The starting design was a 74-residue helical minibinder that sat against its target, a lipid/polyisoprenoid-binding YceI-like domain-containing protein from an Actinomycetes bacterium, with all three of its helices making contact. Every structure and binding outcome described here was computed, and none was measured.

Target sequence: MSITEANTTAITAGTYNADGVHSSVGFDVHYMGIGLFSGSVSDINAQIENGALSGAARIASIHVKDENLKGHLLSPDFFDGERYPEVTFSGAINVSGASVEVPGEITLKGVTQPATLRGSITGPVTDPYGNARFGLKLSTEIDRTAFGINWNNDMPDGSKALDNIVTLSADLSLVKAQ

Starting design: SEEEAKIYNLKYRYFFIAYILEEVEEKGPDSPEAKKLRKFLQMIVEKLRAKSPEALAVTEAKFEAAAAKRRAQQ

Helix 1 laid Tyr12, Phe15, Phe16 and Tyr19 against a largely hydrophobic target surface that included Phe37, Leu69, His72, Phe78 and Trp151, while its Ile17 and Ile20 met the target's Tyr31. Helix 2 covered the target's Met32, Ile34 and the loop from Asn153 to Pro156. On helix 3, Lys69 and Arg70 formed salt bridges with the target's Glu67 and Asp66. Each mutation was made in the binder and judged against the parent, meaning the best design up to that point.

The first mutant changed tyrosine 12 to tryptophan, and predicted binding stayed about the same. The tyrosine, on helix 1, had rested on the target's Gly71 and His72. The larger indole reached Leu69, Phe78 and Trp151 and hydrogen-bonded to His72, and the binder's Glu23 gained a salt bridge to the target's Lys65. These added contacts brought no evident benefit, and the mutation was not kept.

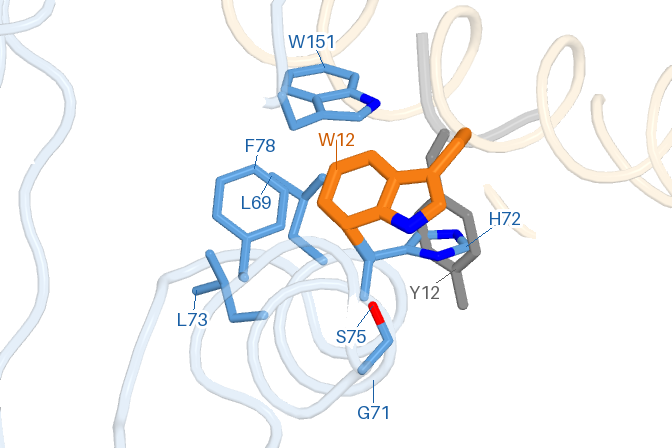
Tyrosine 12 to tryptophan near the target's Leu69, His72, Phe78 and Trp151, with the old side chain gray, the new one orange and target residues blue. Here and below, any dashes link polar atoms that lie close in one sampled model; the text goes by what most predictions agree on, which may be fewer bonds.

Changing leucine 37 to glutamate, on helix 2, was predicted to weaken binding greatly. The leucine had lain against the target's Met32, and the mutant could not be placed on the target with confidence. A carboxylate is costly to strip of water, so it was probably a poor neighbour for that nonpolar side chain.

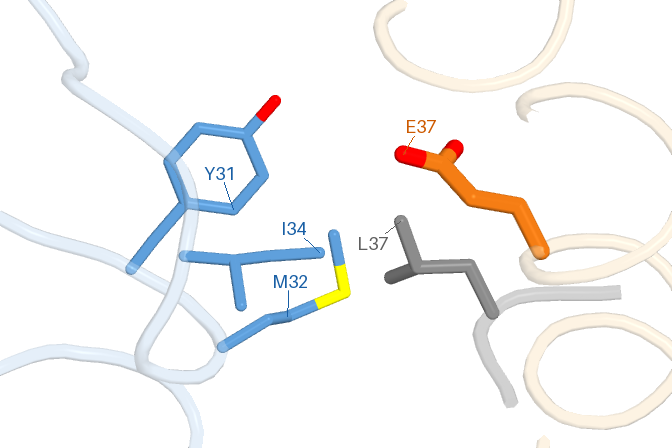
Leucine 37 to glutamate beside the target's Tyr31, Met32 and Ile34.

With isoleucine 17 changed to alanine, the design outperformed its parent in silico. The isoleucine had packed on the target's Tyr31 from helix 1, whereas the alanine only grazed it. The salt bridge from the binder's Glu23 to the target's Lys65 appeared again, but it had brought no gain in the Trp12 mutant. Removing a branched side chain may have let the helix settle more comfortably, though the contacts did not establish this. The Ala17 design became the parent.

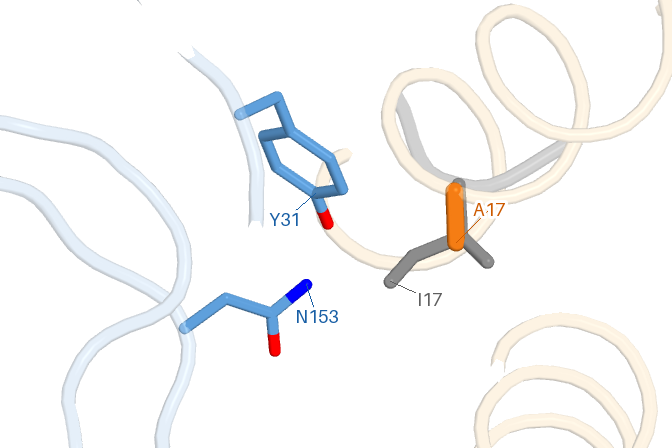
Isoleucine 17 to alanine near the target's Tyr31 and Asn153.

The next mutant combined phenylalanine 15 to aspartate with leucine 37 to arginine, and the modelled interaction got much weaker. In the parent, Phe15 had covered the target's Asn68 and Leu69, and Leu37 had touched its Met32 and Ile34. No reliable binding arrangement emerged for the mutant. Both mutations put a charge where a hydrophobic side chain had been, and either or both could have been responsible.

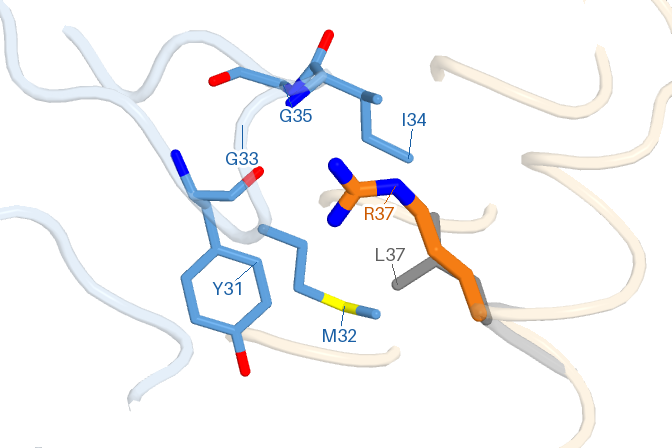
Leucine 37 to arginine near the target's Met32 and Ile34, with the mutant laid onto the earlier design's pose.

Tyrosine 8 to phenylalanine made little difference to predicted binding. In the parent this helix 1 tyrosine hydrogen-bonded to the target's His72 and Ser75. Without the hydroxyl, the ring kept no consistent contact, and the binder's Glu23 also lost its salt bridge. Neither loss seemed to matter much, perhaps because water can substitute for exposed polar partners. The parent was retained.

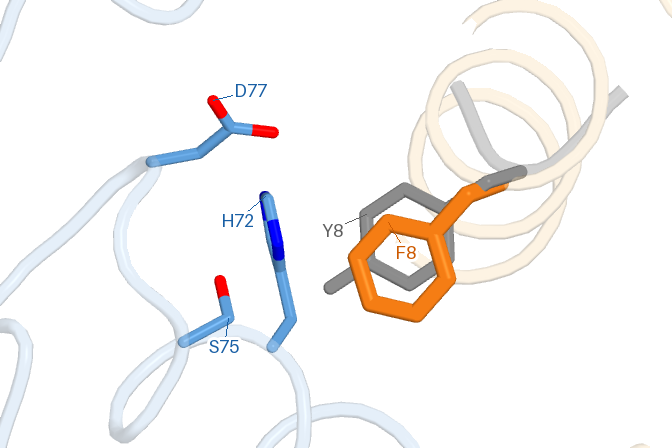
Tyrosine 8 to phenylalanine near the target's His72, Ser75 and Asp77.

When alanine 66 was changed to phenylalanine, the mutant underperformed by a wide margin in silico. The alanine, on helix 3, had only brushed the target's Asp66, Glu67 and Asn68, and with phenylalanine the position of the binder became uncertain. A wholly nonpolar ring may have been hard to accommodate against that polar stretch in this parent.

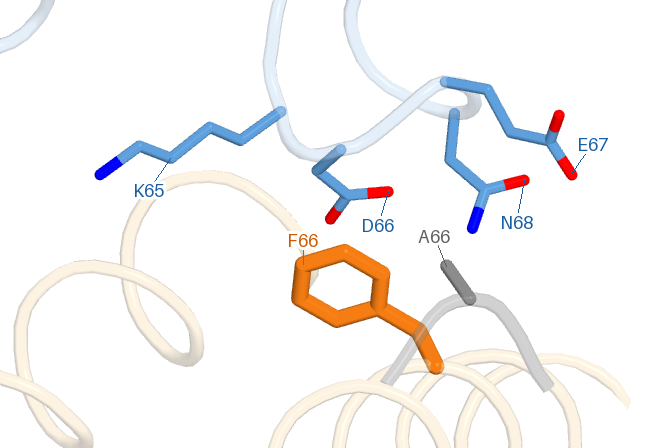
Alanine 66 to phenylalanine facing the target's Lys65, Asp66, Glu67 and Asn68.

Leucine 37 to lysine gave a design predicted to bind far more weakly. Where the leucine had packed against the target's Met32 and Ile34, the lysine mutant yielded no dependable model of the complex. Glutamate had fared similarly, which suggested that charge of either sign was unwelcome beside this hydrophobic patch.

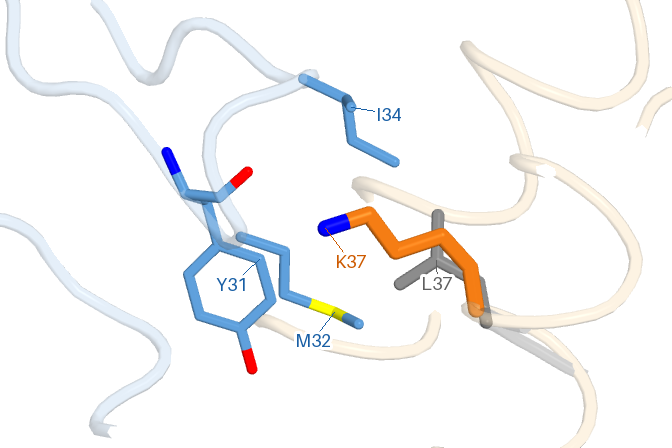
Leucine 37 to lysine near the target's Tyr31, Met32 and Ile34, with the mutant laid onto the earlier design's pose.

Mutating tyrosine 19 to tryptophan weakened the modelled interaction sharply. The tyrosine had sat among the target's Phe37, Lys65, Asp66 and Leu69, and the mutant had no well-defined placement. Since the side chain remained aromatic, the likelier problem was shape, with a fused double ring too broad for a space that held a single one.

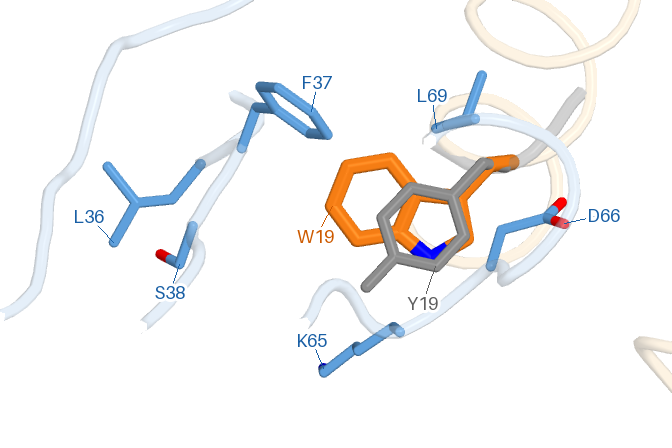
Tyrosine 19 to tryptophan among the target's Phe37, Lys65, Asp66 and Leu69.

Phenylalanine 15 to lysine was predicted to weaken binding. The lysine still lay on the target's Asn68 but gave up the ring's contact with Leu69. Elsewhere, the binder's Leu37 and Phe40 lost touch with the target's Ile34 and Asp154, respectively, while its Asn9 gained a hydrogen bond to the target's Trp151. A flexible, charged chain probably covered this part of the target less well than a flat hydrophobic ring, and Phe15 stayed.

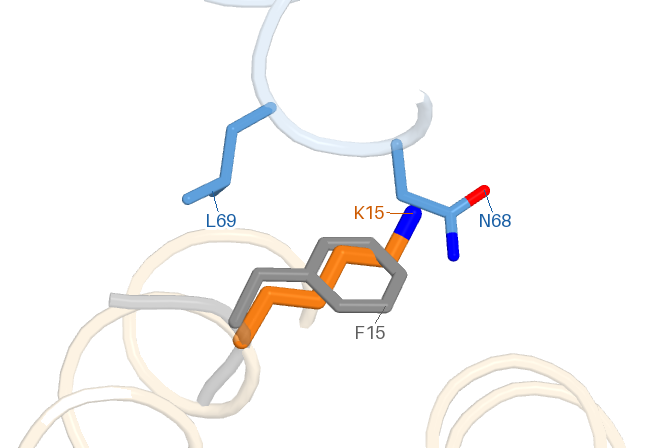
Phenylalanine 15 to lysine beside the target's Asn68 and Leu69.

Phenylalanine 16 to tryptophan was paired with lysine 39 to leucine, and this mutant was predicted to bind much more tightly. Phe16 had occupied a pocket lined by the target's Tyr31, Phe37, Leu69, His72, Phe78 and Trp151. The tryptophan left Tyr31, kept the other neighbours, reached Leu73 and formed a hydrogen bond with His72. Nearby, the binder's Asn9 and Arg13 gained hydrogen bonds to the target's Trp151, Asn153 and Asp154, although Arg13's packing on Trp151, the Glu23 salt bridge and Leu37's contact with the target's Ile34 were lost.

Position 39, on helix 2, had no lasting contact with the target as either residue. The indole, which can both fill a hydrophobic cavity and donate a hydrogen bond, was therefore the more plausible source of the gain. However, the mutations were never separated, and Leu39 could have helped through the binder's own fold. Both were carried into the new parent.

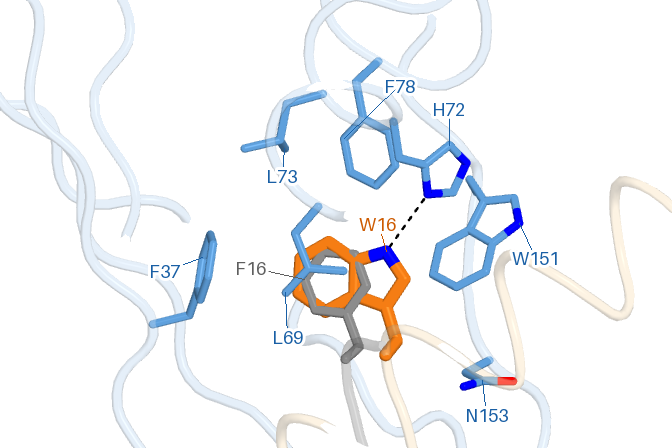
Phenylalanine 16 to tryptophan among the target's Phe37, Leu69, His72, Leu73, Phe78 and Trp151.

A mutant carrying arginine 13 to tyrosine and glutamate 33 to tyrosine performed about as well as this parent in silico. Tyr13 exchanged the arginine's hydrogen bonds to the target's Asn153 and Asp154 for packing on Trp151 and Asn153. Glu33 had touched only the target's Ile34, while Tyr33 spread over Met32, Ile34 and Gly35 and hydrogen-bonded to the backbone of Tyr31 and Gly35. Gains and losses may have cancelled, or neither position may have mattered much. The pair was not adopted.

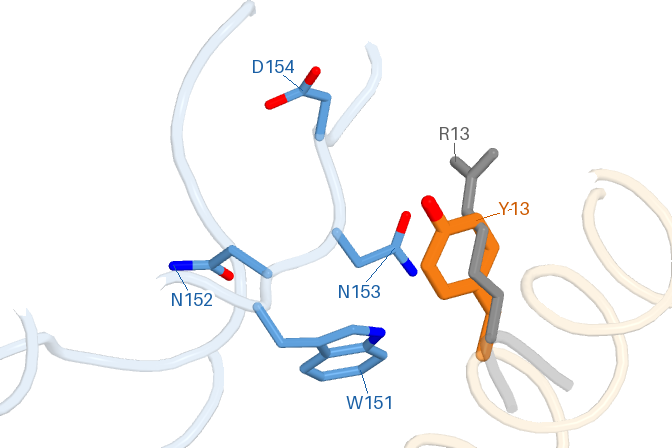
Arginine 13 to tyrosine near the target's Trp151, Asn153 and Asp154.

Alanine 66 to tyrosine left the modelled interaction essentially unchanged. Unlike the barely engaged alanine, the ring packed on the target's Lys65 and Asp66, but the binder's Arg70 lost its contacts with those same residues, including the salt bridge. One side chain had apparently replaced another. The hydroxyl may have suited this polar surface better than phenylalanine had, but the parent had also changed in between, so the contrast could not be pinned on it. Ala66 remained.

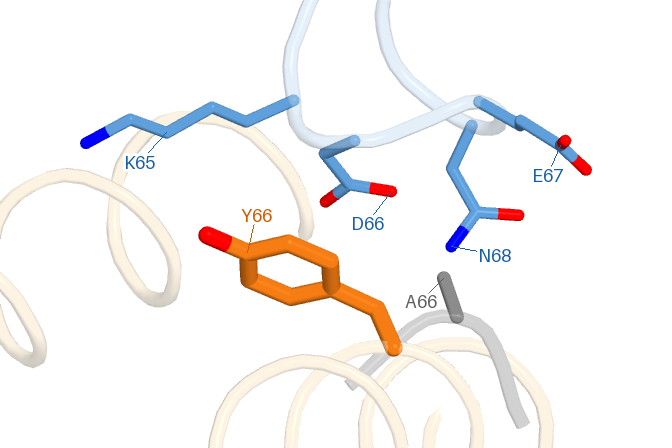
Alanine 66 to tyrosine facing the target's Lys65, Asp66, Glu67 and Asn68.

Replacing isoleucine 20 with tryptophan had no clear effect on predicted binding. The isoleucine had contacted only the target's Tyr31, and the indole extended across Gly35, Leu36 and Phe37 as well. There was evidently room for bulk here, unlike at neighbouring position 19, but the extra coverage gave no advantage and was not kept.

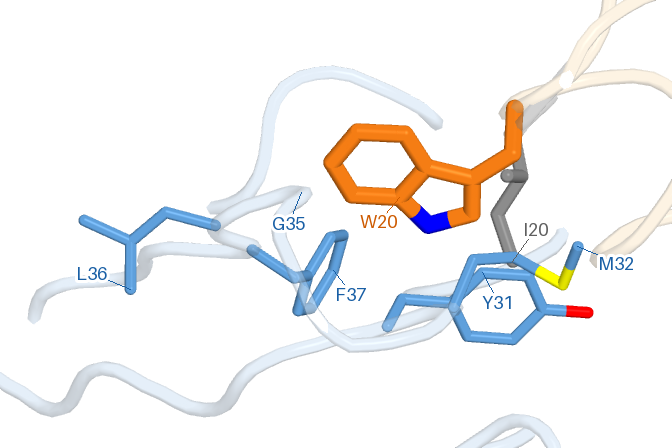
Isoleucine 20 to tryptophan near the target's Tyr31, Gly35, Leu36 and Phe37.

The lysine 62 to glutamine mutant matched the parent in silico and was set aside. This helix 3 position hydrogen-bonded to the target's Asn68 through its backbone both before and after, which probably explained why losing the side chain's charge mattered so little.

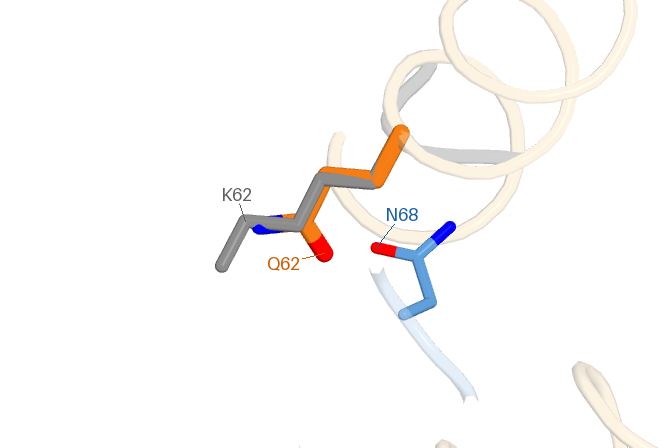
Lysine 62 to glutamine beside the target's Asn68.

For leucine 37 to glycine, predicted binding held roughly steady. The leucine's contact with the target's Met32 disappeared and nothing replaced it, so that packing was dispensable in this parent. The earlier setbacks at this position thus looked more like a penalty for introducing charge than for removing leucine, although those mutants lacked Trp16 and Leu39 and may have been more easily disturbed. Leucine was retained.

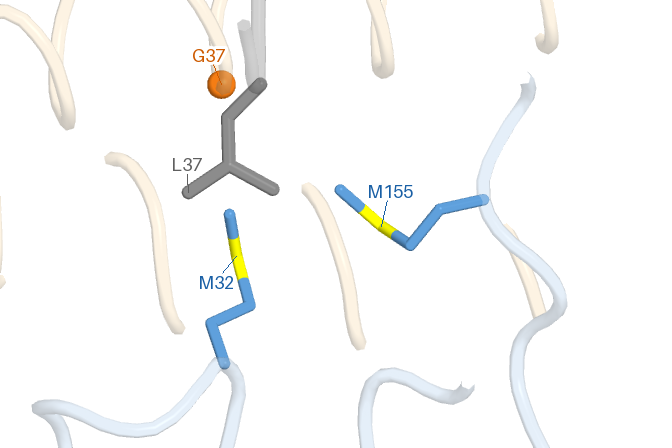
Leucine 37 to glycine near the target's Met32 and Met155.

Tyrosine 19 to phenylalanine, together with isoleucine 20 to methionine, was neutral for predicted binding. Phe19 kept the tyrosine's contacts with the target's Phe37, Lys65, Asp66 and Leu69, suggesting that the single ring mattered more than its hydroxyl. Met20 stayed on the target's Tyr31 and also reached Ala161. The binder's Glu23 regained its salt bridge while its Asn9 lost a hydrogen bond, and the parent stood.

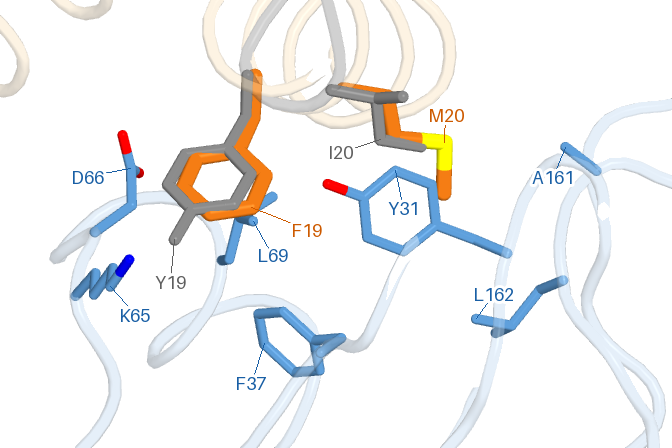
Tyrosine 19 to phenylalanine and isoleucine 20 to methionine near the target's Tyr31, Phe37, Lys65, Asp66, Leu69 and Ala161.

Changing tyrosine 12 to methionine neither strengthened nor weakened the modelled interaction appreciably. The methionine lay on the target's His72 as the tyrosine had, and the binder's Arg13 picked up packing on the target's Trp151. Taken with the tryptophan result, this suggested that position 12 accepted sizeable side chains whether or not they were aromatic. The mutation was not kept.

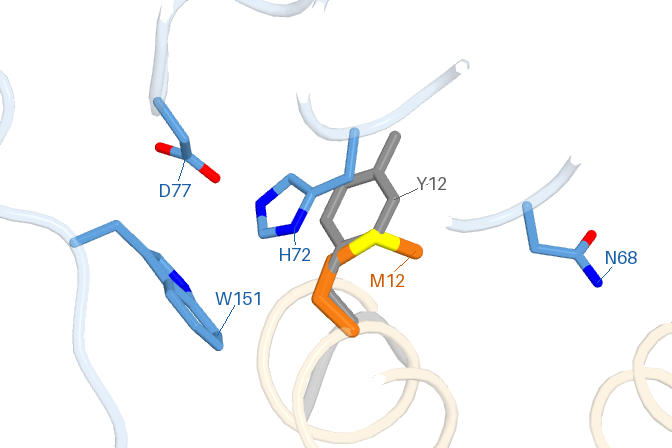
Tyrosine 12 to methionine near the target's Asn68, His72, Asp77 and Trp151.

The best design overall therefore carried three mutations: isoleucine 17 to alanine, phenylalanine 16 to tryptophan and lysine 39 to leucine. It had a confidently modelled interface and was predicted to bind much more tightly than the starting design.

Final design: SEEEAKIYNLKYRYFWAAYILEEVEEKGPDSPEAKKLRLFLQMIVEKLRAKSPEALAVTEAKFEAAAAKRRAQQ

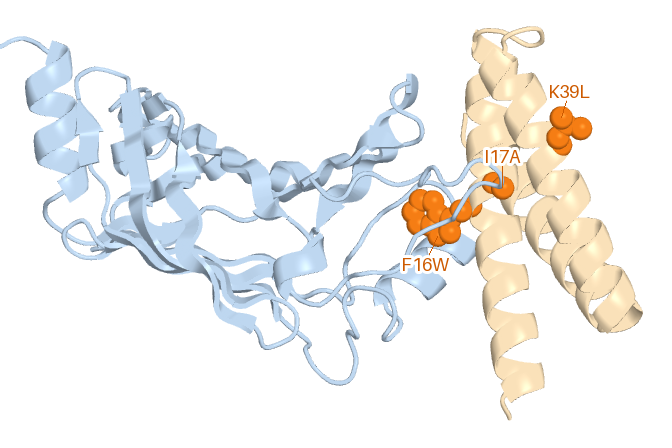
The whole final complex, with the target pale blue, the binder pale orange and the side chains that differ from the start shown as orange spheres.

For this target, the predictions favored an interface built on the aromatic face of helix 1. They preferred tryptophan at binder position 16, tested only alongside Leu39, where it filled the pocket of the target's Phe37, Leu69, Leu73, Phe78 and Trp151 and hydrogen-bonded to His72. Around it they favored phenylalanine at 15, a single aromatic ring at 19 and a small residue at 17. The binder's Arg13 and Phe40 held the target loop beginning at Asn153, and its Lys69 and Arg70 paired with the target's Glu67 and Asp66, though none of these was shown to be essential. Binder positions 8, 12, 20 and 62 tolerated the substitutions tried, as did 13 and 33 together, and extra contacts there brought no predicted gain. The changes to avoid, judging from the parents in which they were modelled, were a charge at 15 or 37, tryptophan at 19 and phenylalanine at 66.